The target is a DUF4268 domain-containing protein from Verrucomicrobiota, possibly just one domain of it. The binding site spans two helical stretches and their neighbouring loops.

Target sequence: MKKVFPLVSERHKPARLVEQIKGEVKKYLKRERNKSLPDDHDYWGFNCRLGQESGSAKVCHEKEIGKSLDHALAEGWKAIYLEILVEPRKRRSK

The binder is an antibody Fv, which starts as: VH: EVQLQQSGPVLVKPGASVKISCKASGYTFTNFFLHWVRQSNGKSLEWIGRIDPLTGETSYKHNFKDKASLTVDKSSSTAYMELHSLTSEDSAVYYCARFPGSYWGQGTTLTVSS VL: QAVVTQESALTTSPGETVTLTCRSSTGASDSYLLLNWVQEKPDHLFTGLIAGFDIRIPGVPARFSGSLIGDKAALTITGAQTEDEAIYFCALVLNYNVVFGGGTKLTVL

In silico complex, binder last:
Amino acid sequence: MKKVFPLVSERHKPARLVEQIKGEVKKYLKRERNKSLPDDHDYWGFNCRLGQESGSAKVCHEKEIGKSLDHALAEGWKAIYLEILVEPRKRRSK
Amino acid sequence: EVQLQQSGPVLVKPGASVKISCKASGYTFTNFFLHWVRQSNGKSLEWIGRIDPLTGETSYKHNFKDKASLTVDKSSSTAYMELHSLTSEDSAVYYCARFPGSYWGQGTTLTVSS
Amino acid sequence: QAVVTQESALTTSPGETVTLTCRSSTGASDSYLLLNWVQEKPDHLFTGLIAGFDIRIPGVPARFSGSLIGDKAALTITGAQTEDEAIYFCALVLNYNVVFGGGTKLTVL
């Protein structure tokens, strides 16, 4: 997923928009985790970037996206760019 | 560091117009709304309006819609508020501010005196 | 048309914990994520403290915290200091407009 989400709307309050984004992200992550894995891999991992625009987006963990959206709203961002790239991963040896 | 640097104090006669500037630095000017607020004689804060520096779109509190005109110059990262038909009741300190996030200019004192 | 209500004045002492409150008259689905706390110090020095009702703005001392208590937003100063003597405003962003409370004068004796 590579998507720009507005945080300004004539029809929805900013907090409502953040809730919708959190829901969309949660659904996306669940859907990708349930896909069949390639051979020799253990789980689906995510490489996430978040910023006001694609050029200024910084690495973040998928578990921190919700907090980052709340901070974006509190900082007064008018839009958010969210990048979530899926990759198959292996657990570290034990 | 985010900074909002406002123009200096103004003394004018009733009926005049003035233009107050607010130069932004330390962030991408077009990425945030800019708000204007006034405080009269140590009283509560009054929200005047806001502008989207990217589009120039404005919104005003009802009682200021004929009093204030908000504009921006994107190339200089500067916002302007023009105040019209001034009376002594418009004497106040005027601020530009970024909301949410709550970064404020230093204020511009306007005195309207005959 | 929201009205935002704050205590007019509070007094505390250095080292004490004090809580300021802010209430919006609209009981409906307000966005508490857009409630801000702002400090006014002498010489018209306005400083943002809290955004999103509980998110401390970077550089703000850790003794300042925001929360919700029932239907009110709260600003708590844990271990008040003499330099915290100031006027504190809450600001609510509604439909792209800002509504300020009347401000709370905090005296630290």

Numbering runs sequentially along each chain, not by an antibody scheme. Numbered binder residues are labelled heavy-chain or light-chain, and all others belong to the target. Every structure and outcome here is a computer prediction, not a measurement.

Q: Is predicted binding lower or higher after heavy-chain R98T and G101N with light-chain I55V and P58L? Beforehand, the binder's arginine grazes Glu75, its glycine hydrogen-bonds backbone to backbone with Ala74, and its isoleucine rests on His71 and Ala74. The proline has no lasting contact.

A: Far lower, so the starting sequence remains the working design. The variant cannot be placed reliably on the target. Replacing glycine may disturb the close backbone approach to Ala74, though no swap is isolated.

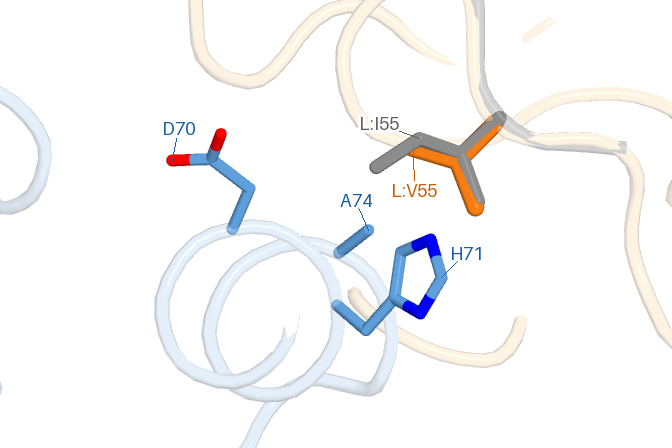
Light-chain I55V overlaid on the earlier pose near Asp70, His71 and Ala74, with the old side chain gray, the new one orange and target residues blue. In every panel, a dashed line is a polar contact in that particular model; some don't hold up in repeat predictions, and the text doesn't count them.

Q: Does combining heavy-chain F32H and G101W with light-chain S29G and Y96H improve predicted binding? The outgoing phenylalanine lies against Gln52, Gly76 and Trp77, the glycine bonds to Ala74, and the tyrosine covers Val8. The serine has no regular partner.

A: No, the prediction is a large regression, with no clear binding position. Tryptophan may not fit where glycine sits, and both histidines offer less nonpolar surface than the rings they replace.

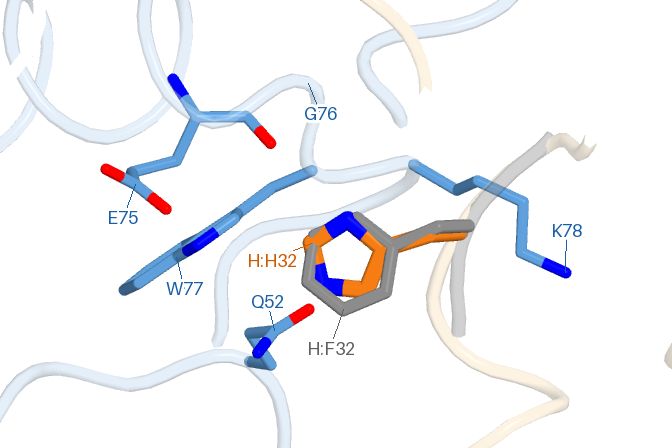
Heavy-chain F32H beside Gln52, Gly76 and Trp77.

Q: Would heavy-chain F32Y, L54M, R98N and P100Y strengthen the predicted grip? The original phenylalanine meets Gln52, Gly76 and Trp77, and the proline meets Ala74 and Gly76. The leucine brushes Lys78, and the arginine Glu75.

A: No, the modelled grip weakens sharply, and the docking becomes uncertain. Trading proline for bulky tyrosine could reshape CDR-H3, but the other swaps may contribute.

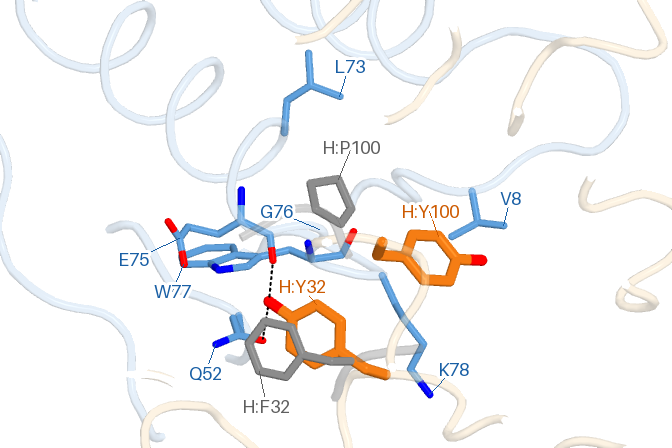
Heavy-chain F32Y and P100Y among Val8, Gln52, Leu73, Gly76 and Trp77.

Q: After just heavy-chain F32Y and L54E, is the antibody predicted to bind more or less avidly? These replace the same ring by Trp77 and the leucine at the edge of Lys78.

A: Far less avidly, the prediction suggests, and no dependable pose emerges. Glutamate near lysine looks reasonable and tyrosine adds only a hydroxyl, so the contacts leave this unexplained.

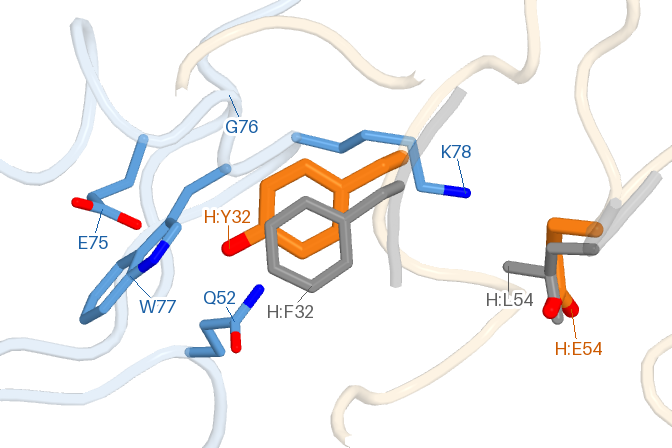
Heavy-chain F32Y and L54E overlaid on the earlier pose near Gln52, Trp77 and Lys78.

Q: Is computed binding lower or higher after heavy-chain T30R, F32N and R98M with light-chain I55L? The old threonine shares a backbone hydrogen bond with Lys78. The phenylalanine lies by Trp77, the arginine skims Glu75, and the isoleucine touches His71 and Ala74.

A: Much lower, without a settled pose, so the working design is still the original. Shrinking an aromatic ring to a small polar amide plausibly costs packing, although four swaps share this result.

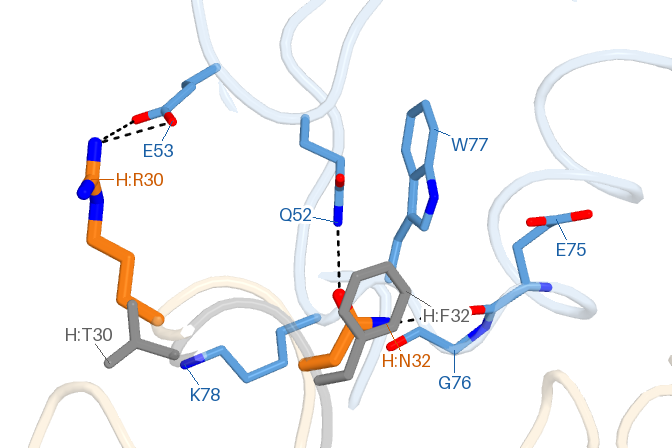
Heavy-chain F32N and T30R near Gln52, Glu53, Trp77 and Lys78.

Q: Does the light-chain S31D and N95G variant represent an improvement? The existing serine, in CDR-L1, holds no stable contact, while the asparagine, in CDR-L3, only just reaches Lys13.

A: Yes, a predicted improvement, and it becomes the working design. Light-chain Asp31 forms a salt bridge with Lys13, light-chain Gly95 grazes Val8 and Pro14, and light-chain Leu33 gains packing against Pro14. The charge pair probably helps, and glycine may give the target room to settle.

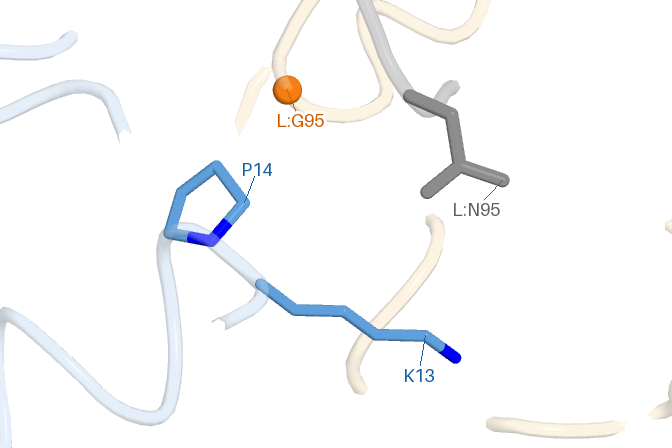
Light-chain N95G beside Lys13 and Pro14.

Q: Would light-chain A51V and Y96K tighten the modelled hold? The binder's framework alanine touches Ala74, and its tyrosine now lies along Val8, Ser9 and Glu10.

A: No, predicted binding stays roughly where it was, and neither swap is kept. The valine still meets Ala74 and the new lysine pairs with Glu10, but light-chain Asp31 loses its bridge to Lys13. The gains and losses may simply cancel.

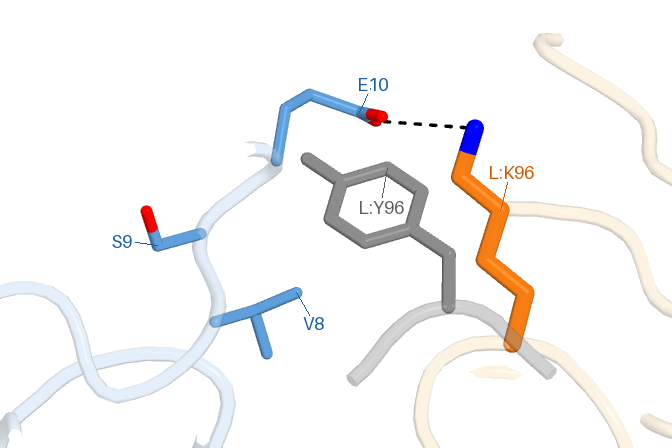
Light-chain Y96K alongside Val8, Ser9 and Glu10.

Q: After heavy-chain N31S and F33I with light-chain I55S and G95W, is computed binding more or less avid? The departing asparagine contacts Gln52, the phenylalanine Val8 and Lys78, and the isoleucine His71. The glycine lightly touches Val8 and Pro14.

A: Much less avid, as modelled, with no trustworthy placement. Three side chains shrink where they pack while a fourth grows greatly, so both gaps and crowding are possible.

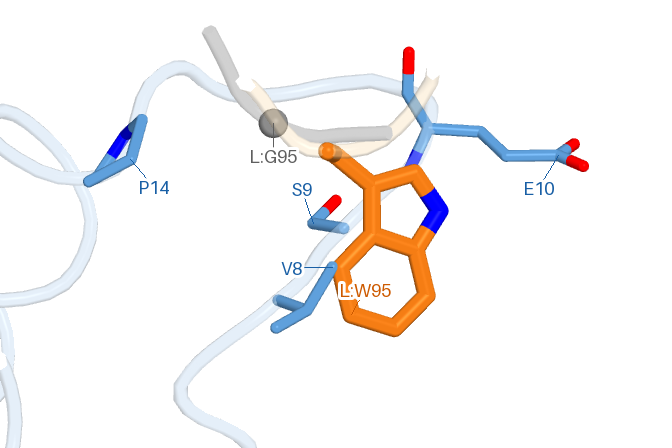
Light-chain G95W overlaid on the earlier pose near Val8, Ser9, Glu10 and Pro14.

Q: Is expected binding lower or higher after heavy-chain N31Y and R98K with light-chain A28W and G95M? Currently the asparagine rests on Gln52, the arginine brushes Glu75, and the glycine skims Val8 and Pro14. The alanine has no consistent contact.

A: Far lower, despite new contacts. Heavy-chain Tyr31 keeps Gln52 and hydrogen-bonds to Glu53, while light-chain Met95 presses against Val8, Ser9 and Pro14. The lysine and tryptophan find no steady partner. Meanwhile, heavy-chain Pro100 and Gly101 let go of Ala74, and light-chain Leu33 leaves Ala15. Added bulk may be levering the antibody off the helices.

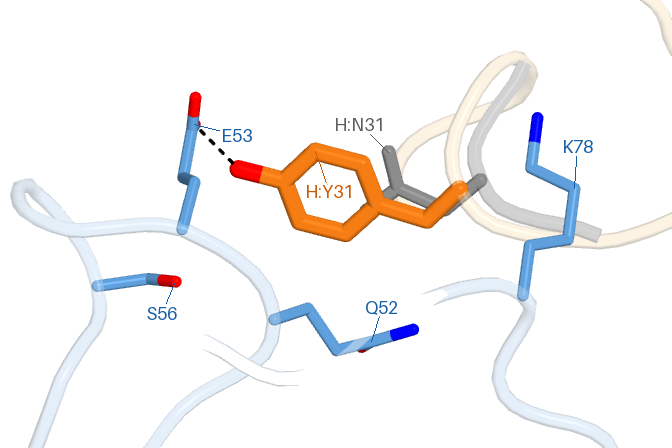
Heavy-chain N31Y near Gln52, Glu53, Ser56 and Lys78.

Q: Is heavy-chain F33W with light-chain L34F an improvement? The binder's phenylalanine sits against Val8 and Lys78, and its leucine against Pro14 and Leu73.

A: No, it is a steep predicted regression, and the pose is unresolved. Both swaps enlarge side chains already in contact, suggesting that at least one position lacks spare room.

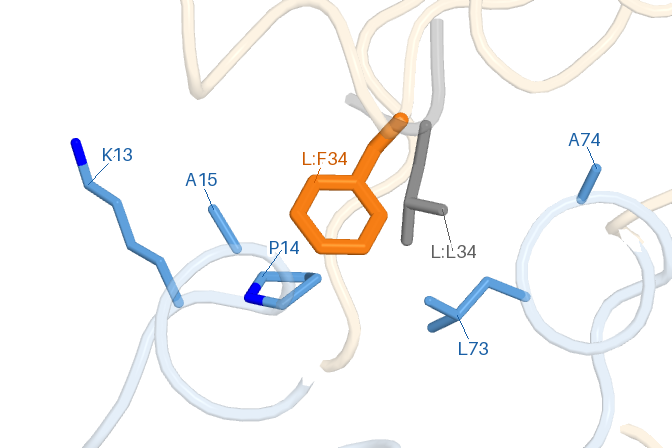
Light-chain L34F overlaid on the earlier pose near Pro14, Ala15, Leu73 and Ala74.

Q: Would light-chain L34A and V93Q strengthen the expected grip? That same leucine spans Pro14 and Leu73, while the valine makes glancing contact with Pro14.

A: Yes, computed binding strengthens, and both swaps join the working design. Light-chain Ala34 retains only Pro14, light-chain Gln93 brushes Val8 and Pro14, and light-chain Leu33 loses Pro14. The contacts alone don't explain the gain, though alanine might relieve crowding.

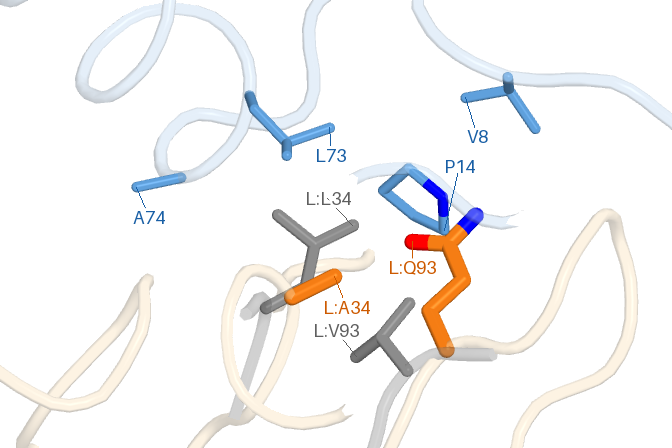
Light-chain L34A and V93Q among Val8, Pro14, Leu73 and Ala74.

Q: After heavy-chain N31K, F32Y and F99H with light-chain D54S, is the antibody predicted to bind more or less avidly? Heavy-chain Asn31 touches Gln52, heavy-chain Phe32 meets Gln52, Gly76 and Trp77, and heavy-chain Phe99 grazes Gly76. The aspartate has no persistent contact.

A: More avidly, by prediction, making this the working design. Heavy-chain Lys31 keeps Gln52 and adds a salt bridge to Glu53. The tyrosine covers Gly76 and Trp77, the histidine settles against Gly76, and the serine stays unengaged. Heavy-chain Arg98 loses a hydrogen bond to the Glu75 backbone, and heavy-chain Pro100 leaves Gly76. The new charge pair may outweigh those losses. Notice that F32Y, present in two earlier setbacks, is tolerated in this company.

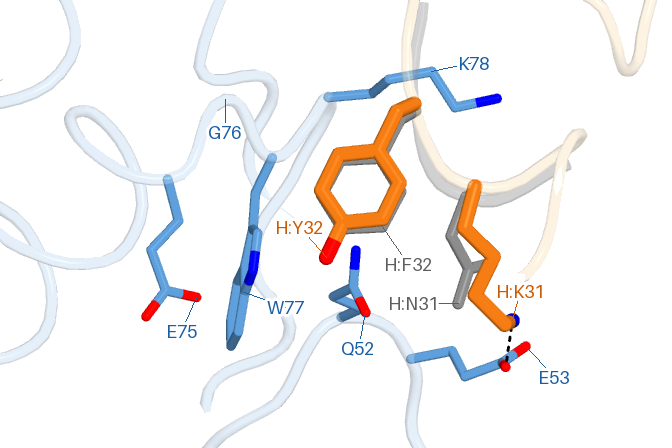
Heavy-chain F32Y and N31K near Gln52, Glu53, Gly76 and Trp77.

Q: Is modelled binding lower or higher after heavy-chain K31N and light-chain Y32G? The outgoing lysine engages Gln52 and Glu53, whereas this tyrosine has no stable hold on the target.

A: Lower. Asparagine keeps Gln52 but gives up the salt bridge, the glycine gains no contact, and light-chain Ala34 loses Pro14. That fits a useful role for the charge pair, though glycine could also loosen CDR-L1.

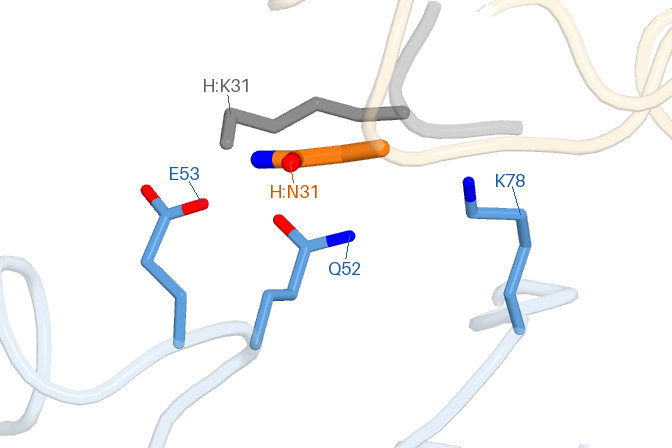
Heavy-chain K31N beside Gln52, Glu53 and Lys78.

Q: Does heavy-chain P100A with light-chain Y32G improve computed binding? Neither old residue consistently touches the target in the working design.

A: No, the prediction is a regression. Neither replacement engages the target, so direct contacts offer no explanation. Both swaps allow more backbone freedom, which may unsettle the binding loops.

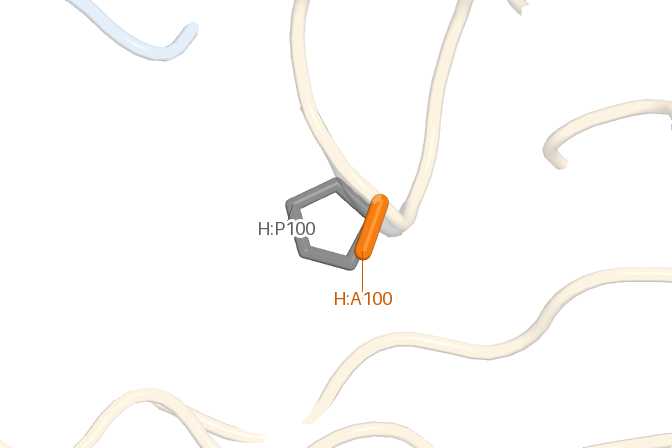
Heavy-chain P100A, with no target residue close enough to draw.

Q: Would heavy-chain K31N and F33Y with light-chain D31S and G95N firm up the modelled grip? The binder's lysine and aspartate pair with Glu53 and Lys13, respectively. Its phenylalanine meets Val8 and Lys78, and its glycine skims the stretch from Val8 to Pro14.

A: No, the expected grip weakens greatly. The new tyrosine retains Val8 and Lys78, and heavy-chain Asn31 and Tyr32 touch Gln52. Light-chain Asn95 hydrogen-bonds to the Glu10 backbone and meets His12. But both salt bridges vanish and light-chain Tyr96 loses Val8 and Ser9, which probably outweighs the additions.

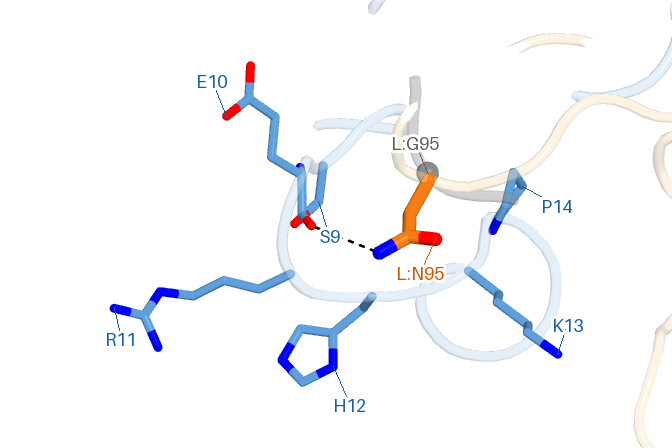
Light-chain G95N beside Ser9, Glu10, His12 and Lys13.

The best design overall carries heavy-chain N31K, F32Y and F99H with light-chain S31D, L34A, D54S, V93Q and N95G. Its predicted binding is far better than the starting design's, and its interface is modelled with confidence.

Final sequence: VH: EVQLQQSGPVLVKPGASVKISCKASGYTFTKYFLHWVRQSNGKSLEWIGRIDPLTGETSYKHNFKDKASLTVDKSSSTAYMELHSLTSEDSAVYYCARHPGSYWGQGTTLTVSS VL: QAVVTQESALTTSPGETVTLTCRSSTGASDDYLALNWVQEKPDHLFTGLIAGFSIRIPGVPARFSGSLIGDKAALTITGAQTEDEAIYFCALQLGYNVVFGGGTKLTVL

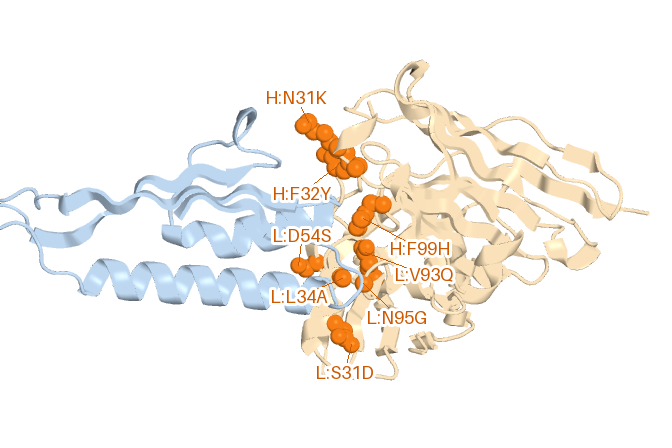
The whole final complex, with the target pale blue, the binder pale orange and side chains that differ from the start as orange spheres.

For this target, the predictions favor complementary charges: heavy-chain Lys31 for Glu53, heavy-chain Asp52 for Lys78, and light-chain Asp31 for Lys13. Heavy-chain Thr30 adds a backbone hydrogen bond with Lys78.

They also favor rings against the target's loops: heavy-chain Tyr32 on Gly76 and Trp77, heavy-chain Phe33 on Val8 and Lys78, heavy-chain His99 on Gly76, and light-chain Tyr96 along Val8 to Glu10. The helices take mostly aliphatic side chains, with light-chain Leu33 reaching Ala15, Val18, Asp70 and Leu73, and light-chain Ala51 and Ile55 around Ala74.

Small residues appear to suit light-chain positions 34 and 95 and heavy-chain position 101. The predictions argue against adding bulk there, giving up the salt bridges, or loosening loops at residues that seem idle. Because every variant combines swaps, each of these preferences remains an inference.